Variants of a minibinder against Veg protein

Target, Veg protein: MVDKLHLQQLKKDIEALKGEKVLIRANKGRKKMIEVEGILENTYSNIFVVKFPIDRECKQYRCVTYTYSDLITNTVEIILCKTNTKVSVM

Starting design, a 91-residue minibinder: SEREKREARREARRLFREAEDYVREMERRYRRRQGDGNRPIMRAFRGQGRDVREAYEDYLRDIDEGDYSPEDFDFDMRRLMRIALALAAEQ

The site lay mostly on the target's strands and adjoining loops. From binder helix 3, I83 rested on target T65, L87 on target I47 and T65, and D72 on target R30, while R79 formed a salt bridge with target D70. Just past that helix, binder E90 hydrogen-bonded to the target loop at S45 and N46. From binder helix 2, I41 lay against target Y44, R43 paired with target E41, and D51 and E54 paired with target R62, which also had binder R50 close by.

All structures and outcomes here were computed from models of the interface, and none was measured. Each step mutated the parent sequence, meaning the best binder design up to that point.

Step 1. Relative to the parent sequence, D67E was predicted to bind about the same. Neither aspartate nor glutamate at this binder loop position made a lasting contact with the target. The mutation kept the charge and added only a methylene, which apparently changed little. It was not carried forward.

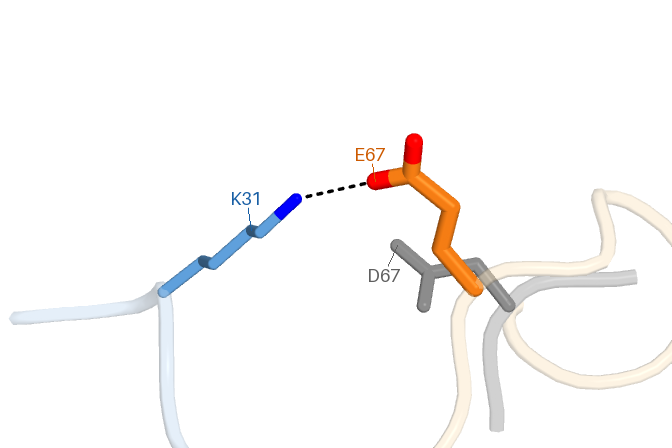
D67E near target K31, with the old side chain in gray, the new one in orange and the target residue in blue. The close-ups each come from a single predicted structure, whose polar contacts are dashed; the text goes by what most predictions agree on, which may be fewer bonds.

Step 2. With R50K/D76S/L87Y, the binder had a weaker predicted grip on the target. In helix 2, K50 only grazed target R62, where arginine had packed, and position 76 in helix 3 stayed out of steady contact. Binder Y87 kept target I47 and T65, reached target Y44 and hydrogen-bonded to target T65. Despite further new packing by binder I83 and A86, binder E90 lost its packing and side-chain bond with target S45 and its bond to the target N46 backbone. The bulky ring may have displaced the end of the helix, but the mutations were not tested separately.

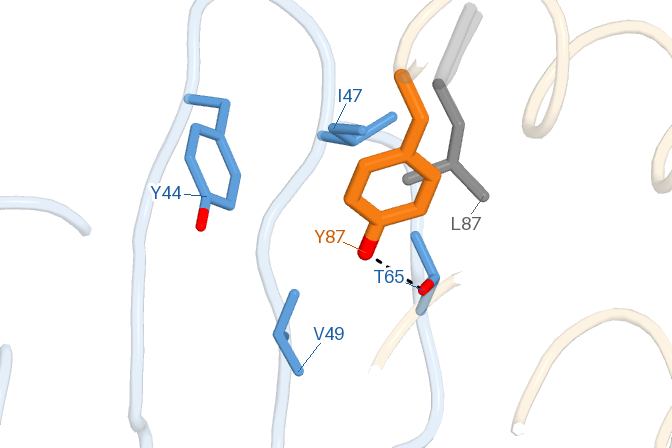
L87Y among target Y44, I47, V49 and T65.

Step 3. The E90H variant was expected to bind far less avidly than the parent sequence. Binder E90 had nestled against target Y44, S45 and I47, hydrogen-bonding to the target backbone at S45 and N46 and to that serine's hydroxyl. With histidine, the binder could not be placed reliably. A carboxylate can accept bonds from several donors at once, an arrangement that a mostly neutral ring probably could not reproduce.

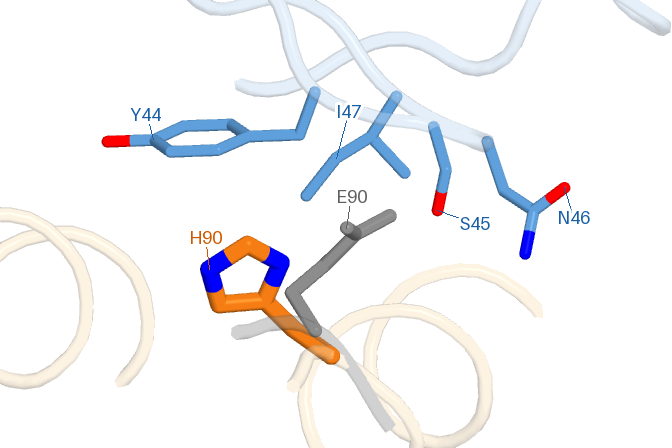
E90H beside target Y44, S45, N46 and I47.

Step 4. The L87K change seemed to hurt predicted binding. Lysine still lay across target I47 and T65, as leucine had, but binder E90 lost its bond to the target S45 side chain. New packing by binder P40 on target E41 and N42, and by binder I41 on target I47, did not compensate. Lysine's methylenes can stand in for part of a leucine, but its charge was probably costly beside the nonpolar target I47.

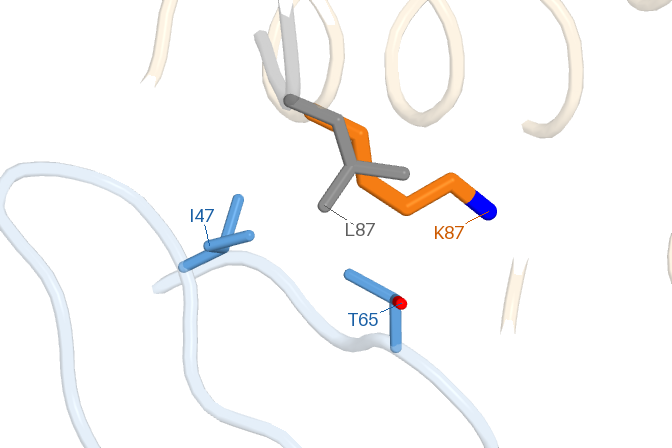
L87K with target I47 and T65.

Step 5. Looked at A86I next, and the predicted call was much reduced binding. Alanine in binder helix 3 had only brushed target I47, whereas isoleucine packed against it. At the same time, binder L87 came off target T65, and binder E90 lost its packing and backbone bond at target S45. The larger side chain may have acted as a wedge, making its own contact at its neighbours' expense.

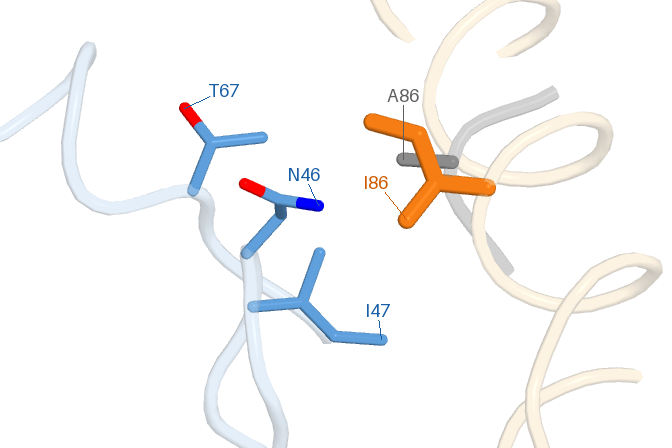
A86I facing target N46, I47 and T67.

Step 6. Relative to the parent sequence, D67A/R79Q/I83A was predicted to bind far worse. The mutations removed a loop carboxylate with no steady partner, the helix 3 charge that paired with target D70, and most of the side chain covering target T65. No dependable arrangement of the complex emerged. The helix 3 losses seemed the likelier causes, though neither could be singled out, and the starting design remained the parent sequence.

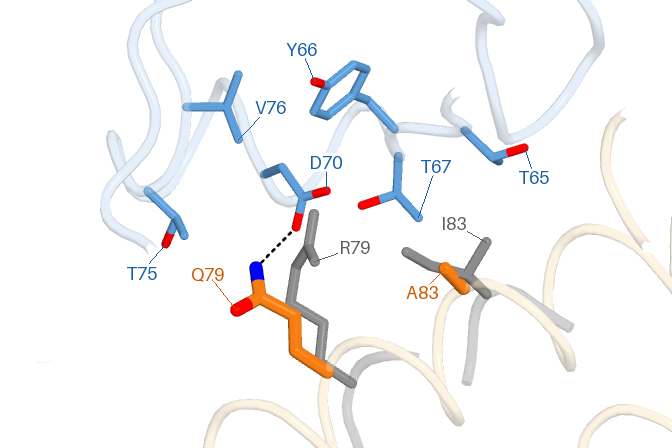
R79Q and I83A with target T65, Y66, T67, D70, T75 and V76.

Step 7. With I83T, the binder was modelled as gripping the target better. Threonine kept isoleucine's contact with target T65 and also met target T67. Elsewhere, binder F75 settled on target T75, binder R79 packed against target D70, and binder E90 gained a hydrogen bond to the target I47 backbone. Threonine is branched at the beta carbon like isoleucine but smaller and more polar, which may have helped helix 3 seat against the target's threonines. I83T was carried forward.

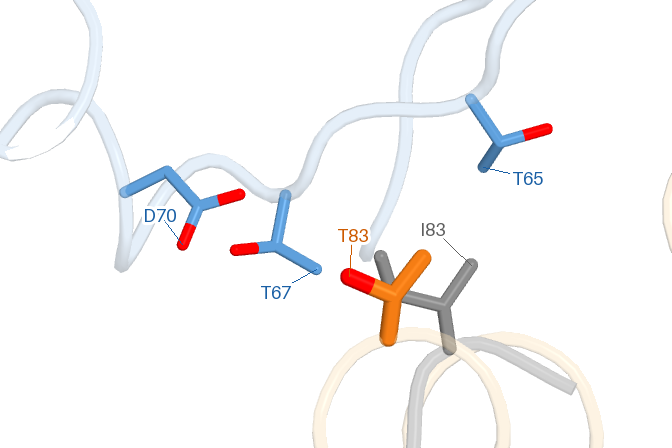
I83T opposite target T65, T67 and D70.

Step 8. The I41M variant was expected to bind about as well as the parent sequence. Methionine in binder helix 2 leaned on target Y44, as isoleucine had. Binder R43 gained a salt bridge to target E41, while the recently added packing by binder F75 and R79 disappeared, along with a bond from binder E90 to target N46. Either nonpolar side chain seemed to suit the tyrosine ring, and the parent sequence stayed unchanged.

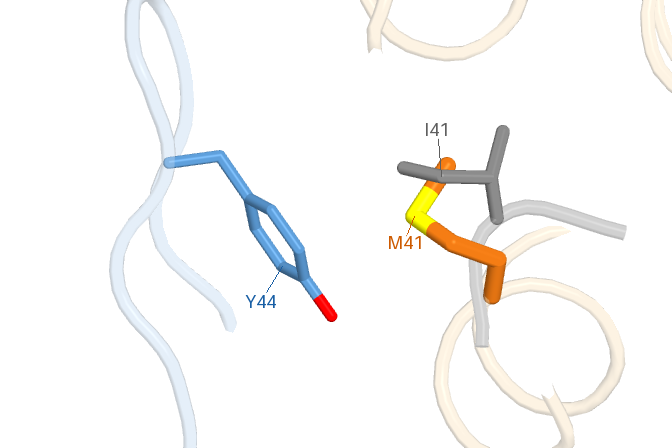
I41M next to target Y44.

Step 9. The L87D change appeared to hurt badly in the prediction. Leucine had covered target I47 and T65, and with aspartate the binder found no convincing position. This fitted the milder loss with lysine, since aspartate also brings a charge to a partly nonpolar patch but has almost no hydrocarbon to pack there.

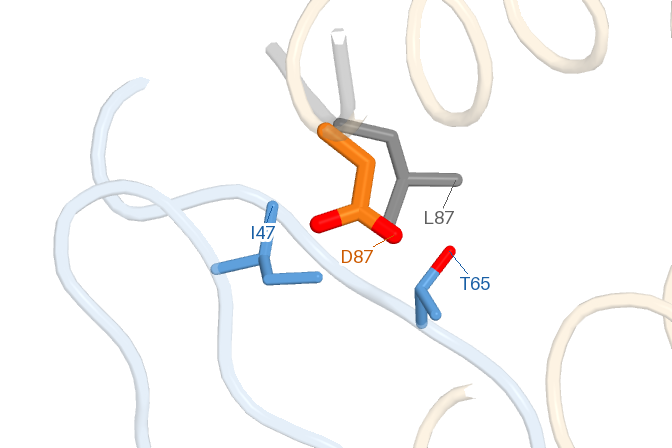
L87D with target I47 and T65.

Step 10. Looked at E90R, for which the predicted call was sharply reduced binding. In the parent sequence, glutamate bonded to the target backbone from S45 through I47 and to the side chains of target S45 and N46. Arginine merely skimmed those two residues, and binder R79 also stopped packing on target D70. As a hydrogen-bond donor, arginine was presumably mismatched with a loop offering backbone NH groups.

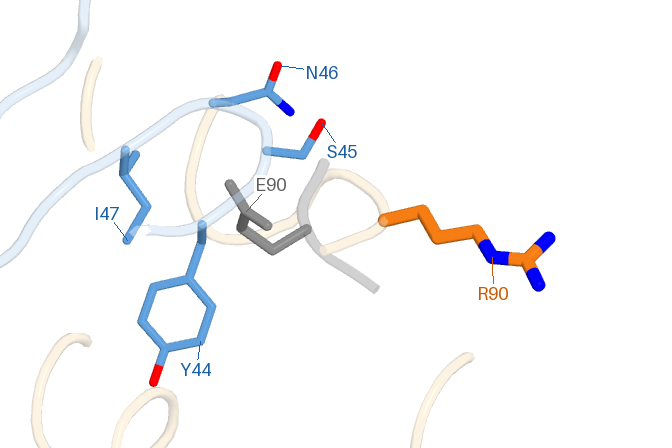
E90R beside target Y44, S45, N46 and I47.

Step 11. Relative to the parent sequence, D72T left computed binding about the same. Aspartate, early in binder helix 3, had touched target G29 and hydrogen-bonded to the target R30 backbone. Threonine gave up that bond and lay against target K28 and G29. The exchange of a polar contact for some packing looked roughly even, and D72 was retained.

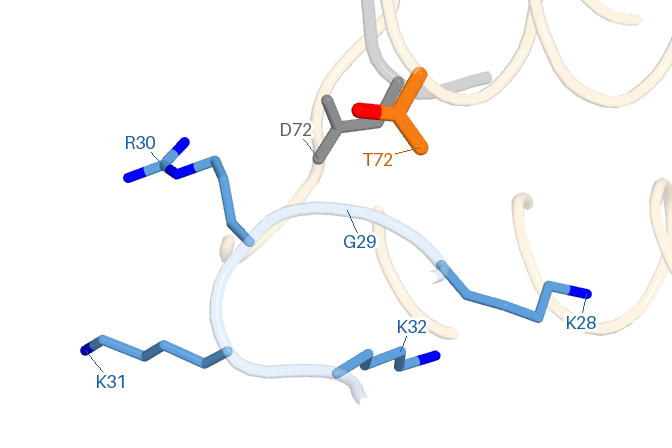
D72T along the target stretch from K28 to K32.

Step 12. With E90F, the binder's predicted grip was far weaker. Glutamate's network with the target loop gave way to a complex too uncertain to interpret. Phenylalanine has no side-chain oxygen to accept hydrogen bonds, and the nearby target Y44 and I47 apparently offered its ring no adequate substitute.

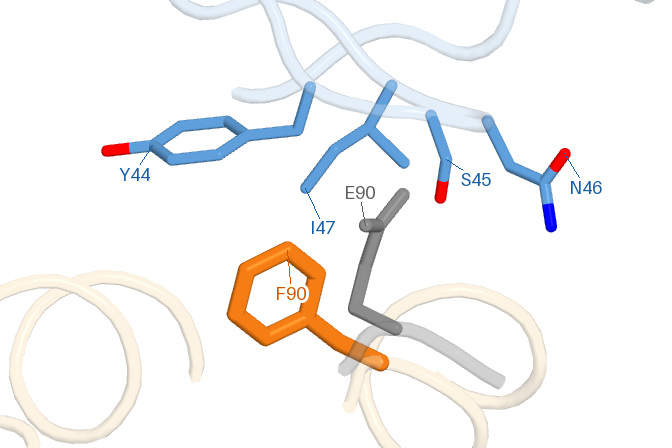
E90F with target Y44, S45, N46 and I47.

Step 13. The T83S variant was expected to bind much less avidly than the parent sequence. Threonine had sat against target T65 and T67, but serine left the binder without a trustworthy placement. Because serine keeps the hydroxyl and lacks only a methyl group, the result suggested that branched bulk mattered more here than polarity.

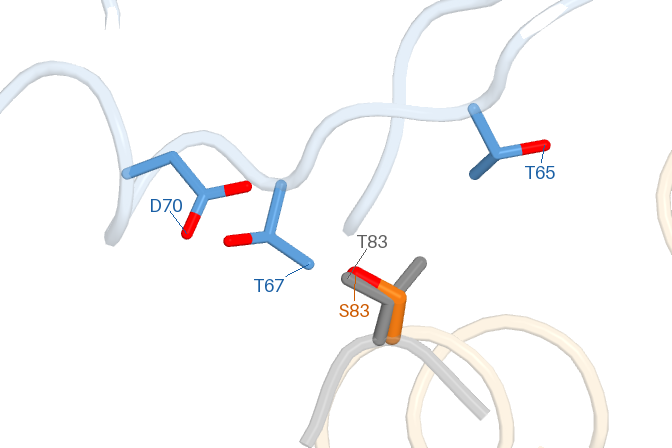
T83S opposite target T65, T67 and D70.

Step 14. The E90Y change seemed to hurt modelled binding severely. The binder again had no well-defined position, so no new contacts could be assigned. Tyrosine can hydrogen-bond, but a neutral hydroxyl on a rigid ring was probably a poor replacement for the carboxylate held by target S45, N46 and I47.

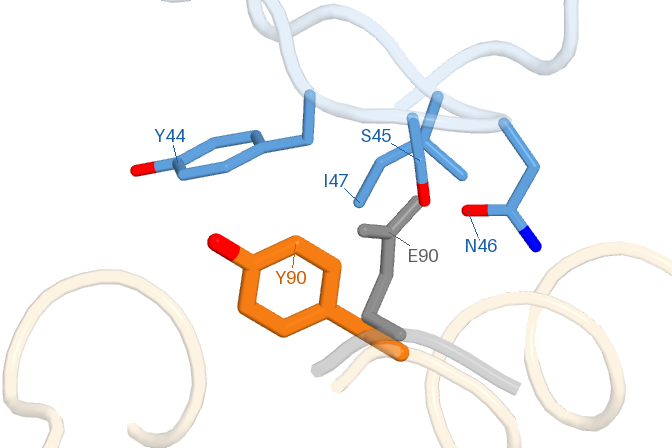
E90Y near target Y44, S45, N46 and I47.

Step 15. Looked at E54P/A55L/L87V, and the prediction was greatly reduced binding. Proline removed the salt bridge from binder E54 to target R62, position 55 remained without a steady partner, and V87 kept target I47 but lost target T65. Binder R50, D62 and E90 also lost polar contacts with target C63, K32 and N46, respectively, despite some gains elsewhere. Proline may have distorted helix 2, and valine may have been too short, but their effects could not be separated.

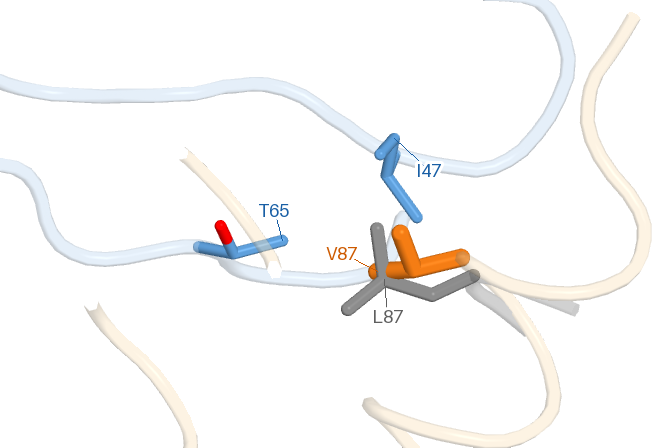
L87V with target I47 and T65.

Step 16. Relative to the parent sequence, A89E was predicted to bind better. At the end of binder helix 3, alanine and glutamate both made only glancing contact with target N46, and binder E90 actually lost a bond to that side chain. The contacts did not explain the gain. A89E was carried forward alongside I83T.

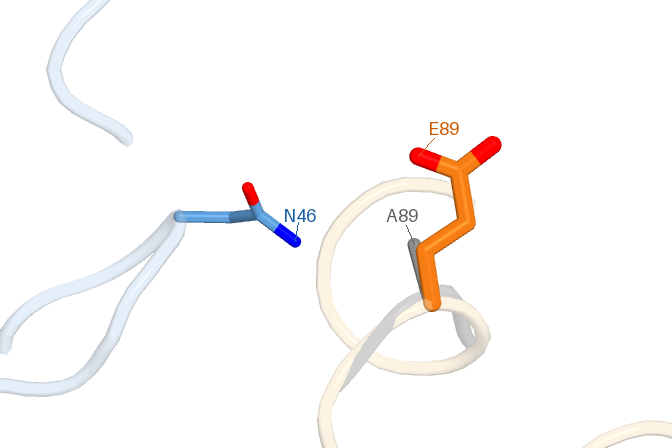
A89E near target N46.

Step 17. With E89D, the binder's modelled grip was about the same. Aspartate stayed at the fringe of target N46, as glutamate had, while the backbone of binder A86 gained a hydrogen bond to that asparagine. The length of the acidic side chain seemed to matter little, and E89 was retained.

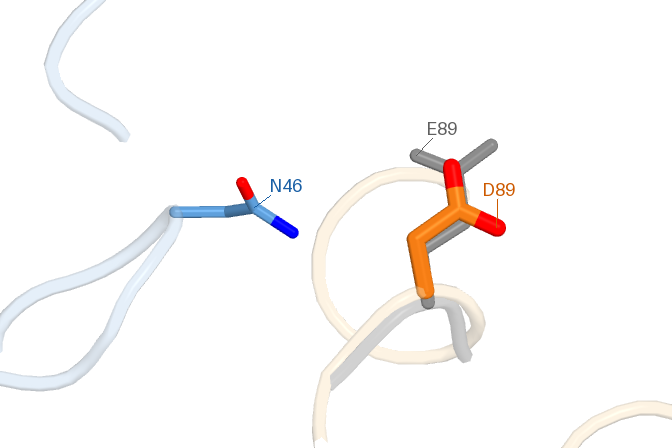
E89D near target N46.

Step 18. The Q48Y/D51Y/A86F variant was expected to bind far less avidly than the parent sequence. The original binder residues had made only light contact: Q48 and D51 in helix 2 with target T65 and with target R62 and V64, respectively, and A86 with target N46, I47 and T67. With aromatic rings in their place, no reliable complex was obtained. Crowding at binder position 86 would agree with A86I, although the tyrosines could also have contributed.

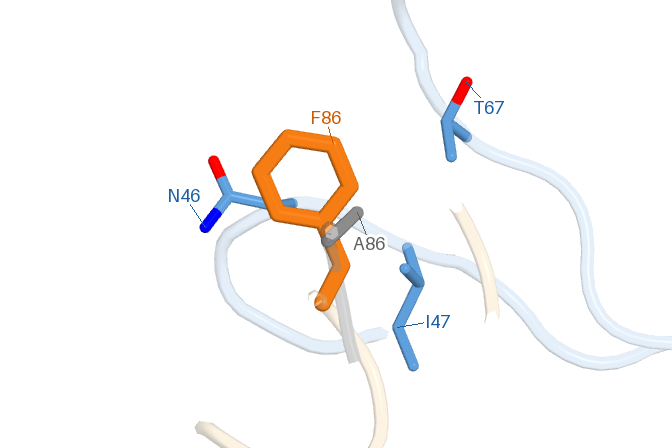
A86F facing target N46, I47 and T67.

Step 19. The I41M/T83I/L87I change seemed to help predicted binding. Binder M41 kept target Y44 and now reached target I47. Binder I83 covered target T65 and T67, as threonine had, and binder I87 preserved leucine's contacts with target I47 and T65. I41M alone had been neutral, and isoleucine at 83 had earlier ranked below threonine, so the gain may have come from L87I or from how these nonpolar side chains fitted together. No variant distinguished those possibilities, and all three mutations were carried forward.

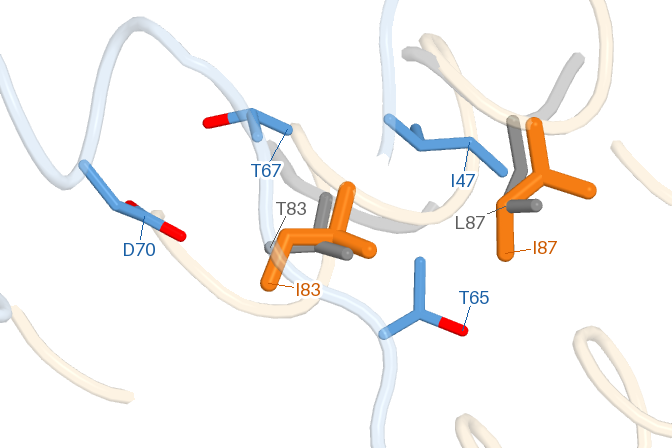
T83I and L87I with target I47, T65, T67 and D70.

The best design was the product of step 19. It differed from the start by I41M/L87I/A89E, with position 83 back at isoleucine. It was predicted to bind far better than the start, and its interface was modelled with confidence.

Final sequence: SEREKREARREARRLFREAEDYVREMERRYRRRQGDGNRPMMRAFRGQGRDVREAYEDYLRDIDEGDYSPEDFDFDMRRLMRIALAIAEEQ

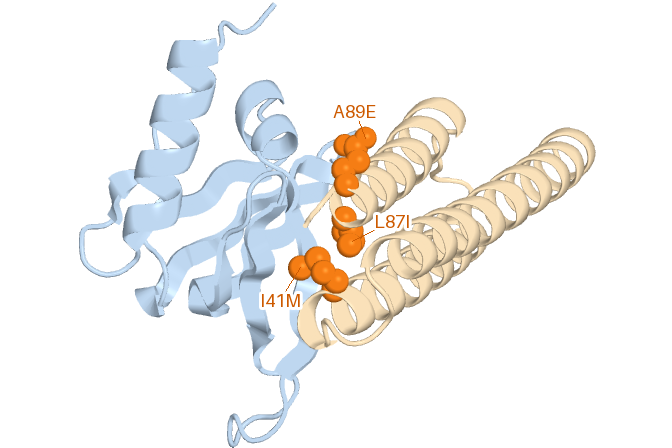
The final complex, with the target in pale blue, the binder in pale orange and the side chains changed by I41M/L87I/A89E as orange spheres.

The predictions most clearly favored glutamate at binder position 90, hydrogen-bonded to the target backbone from S45 through I47 and to the target S45 hydroxyl. Histidine, arginine, phenylalanine and tyrosine all fared far worse. Beside that anchor, the models favored moderately sized binder side chains: leucine or isoleucine at 87 over target I47 and T65, beta-branched threonine or isoleucine at 83 over target T65 and T67, and isoleucine or methionine at 41 against target Y44. Alanine was preferred at binder position 86, and an acidic residue at 89, the latter for no evident structural reason.

Around this centre, the final model paired binder D51 and E54 with target R62, binder D62 with target K32, binder D67 with target R30, and binder R79 with target D70, although no step isolated the worth of these salt bridges. The predictions argued against a charge at binder position 87, trimming 83 to serine, and enlarging 86. New packing was a poor guide by itself, since several variants gained contacts while loosening binder E90's hold on the target loop and were predicted to bind worse.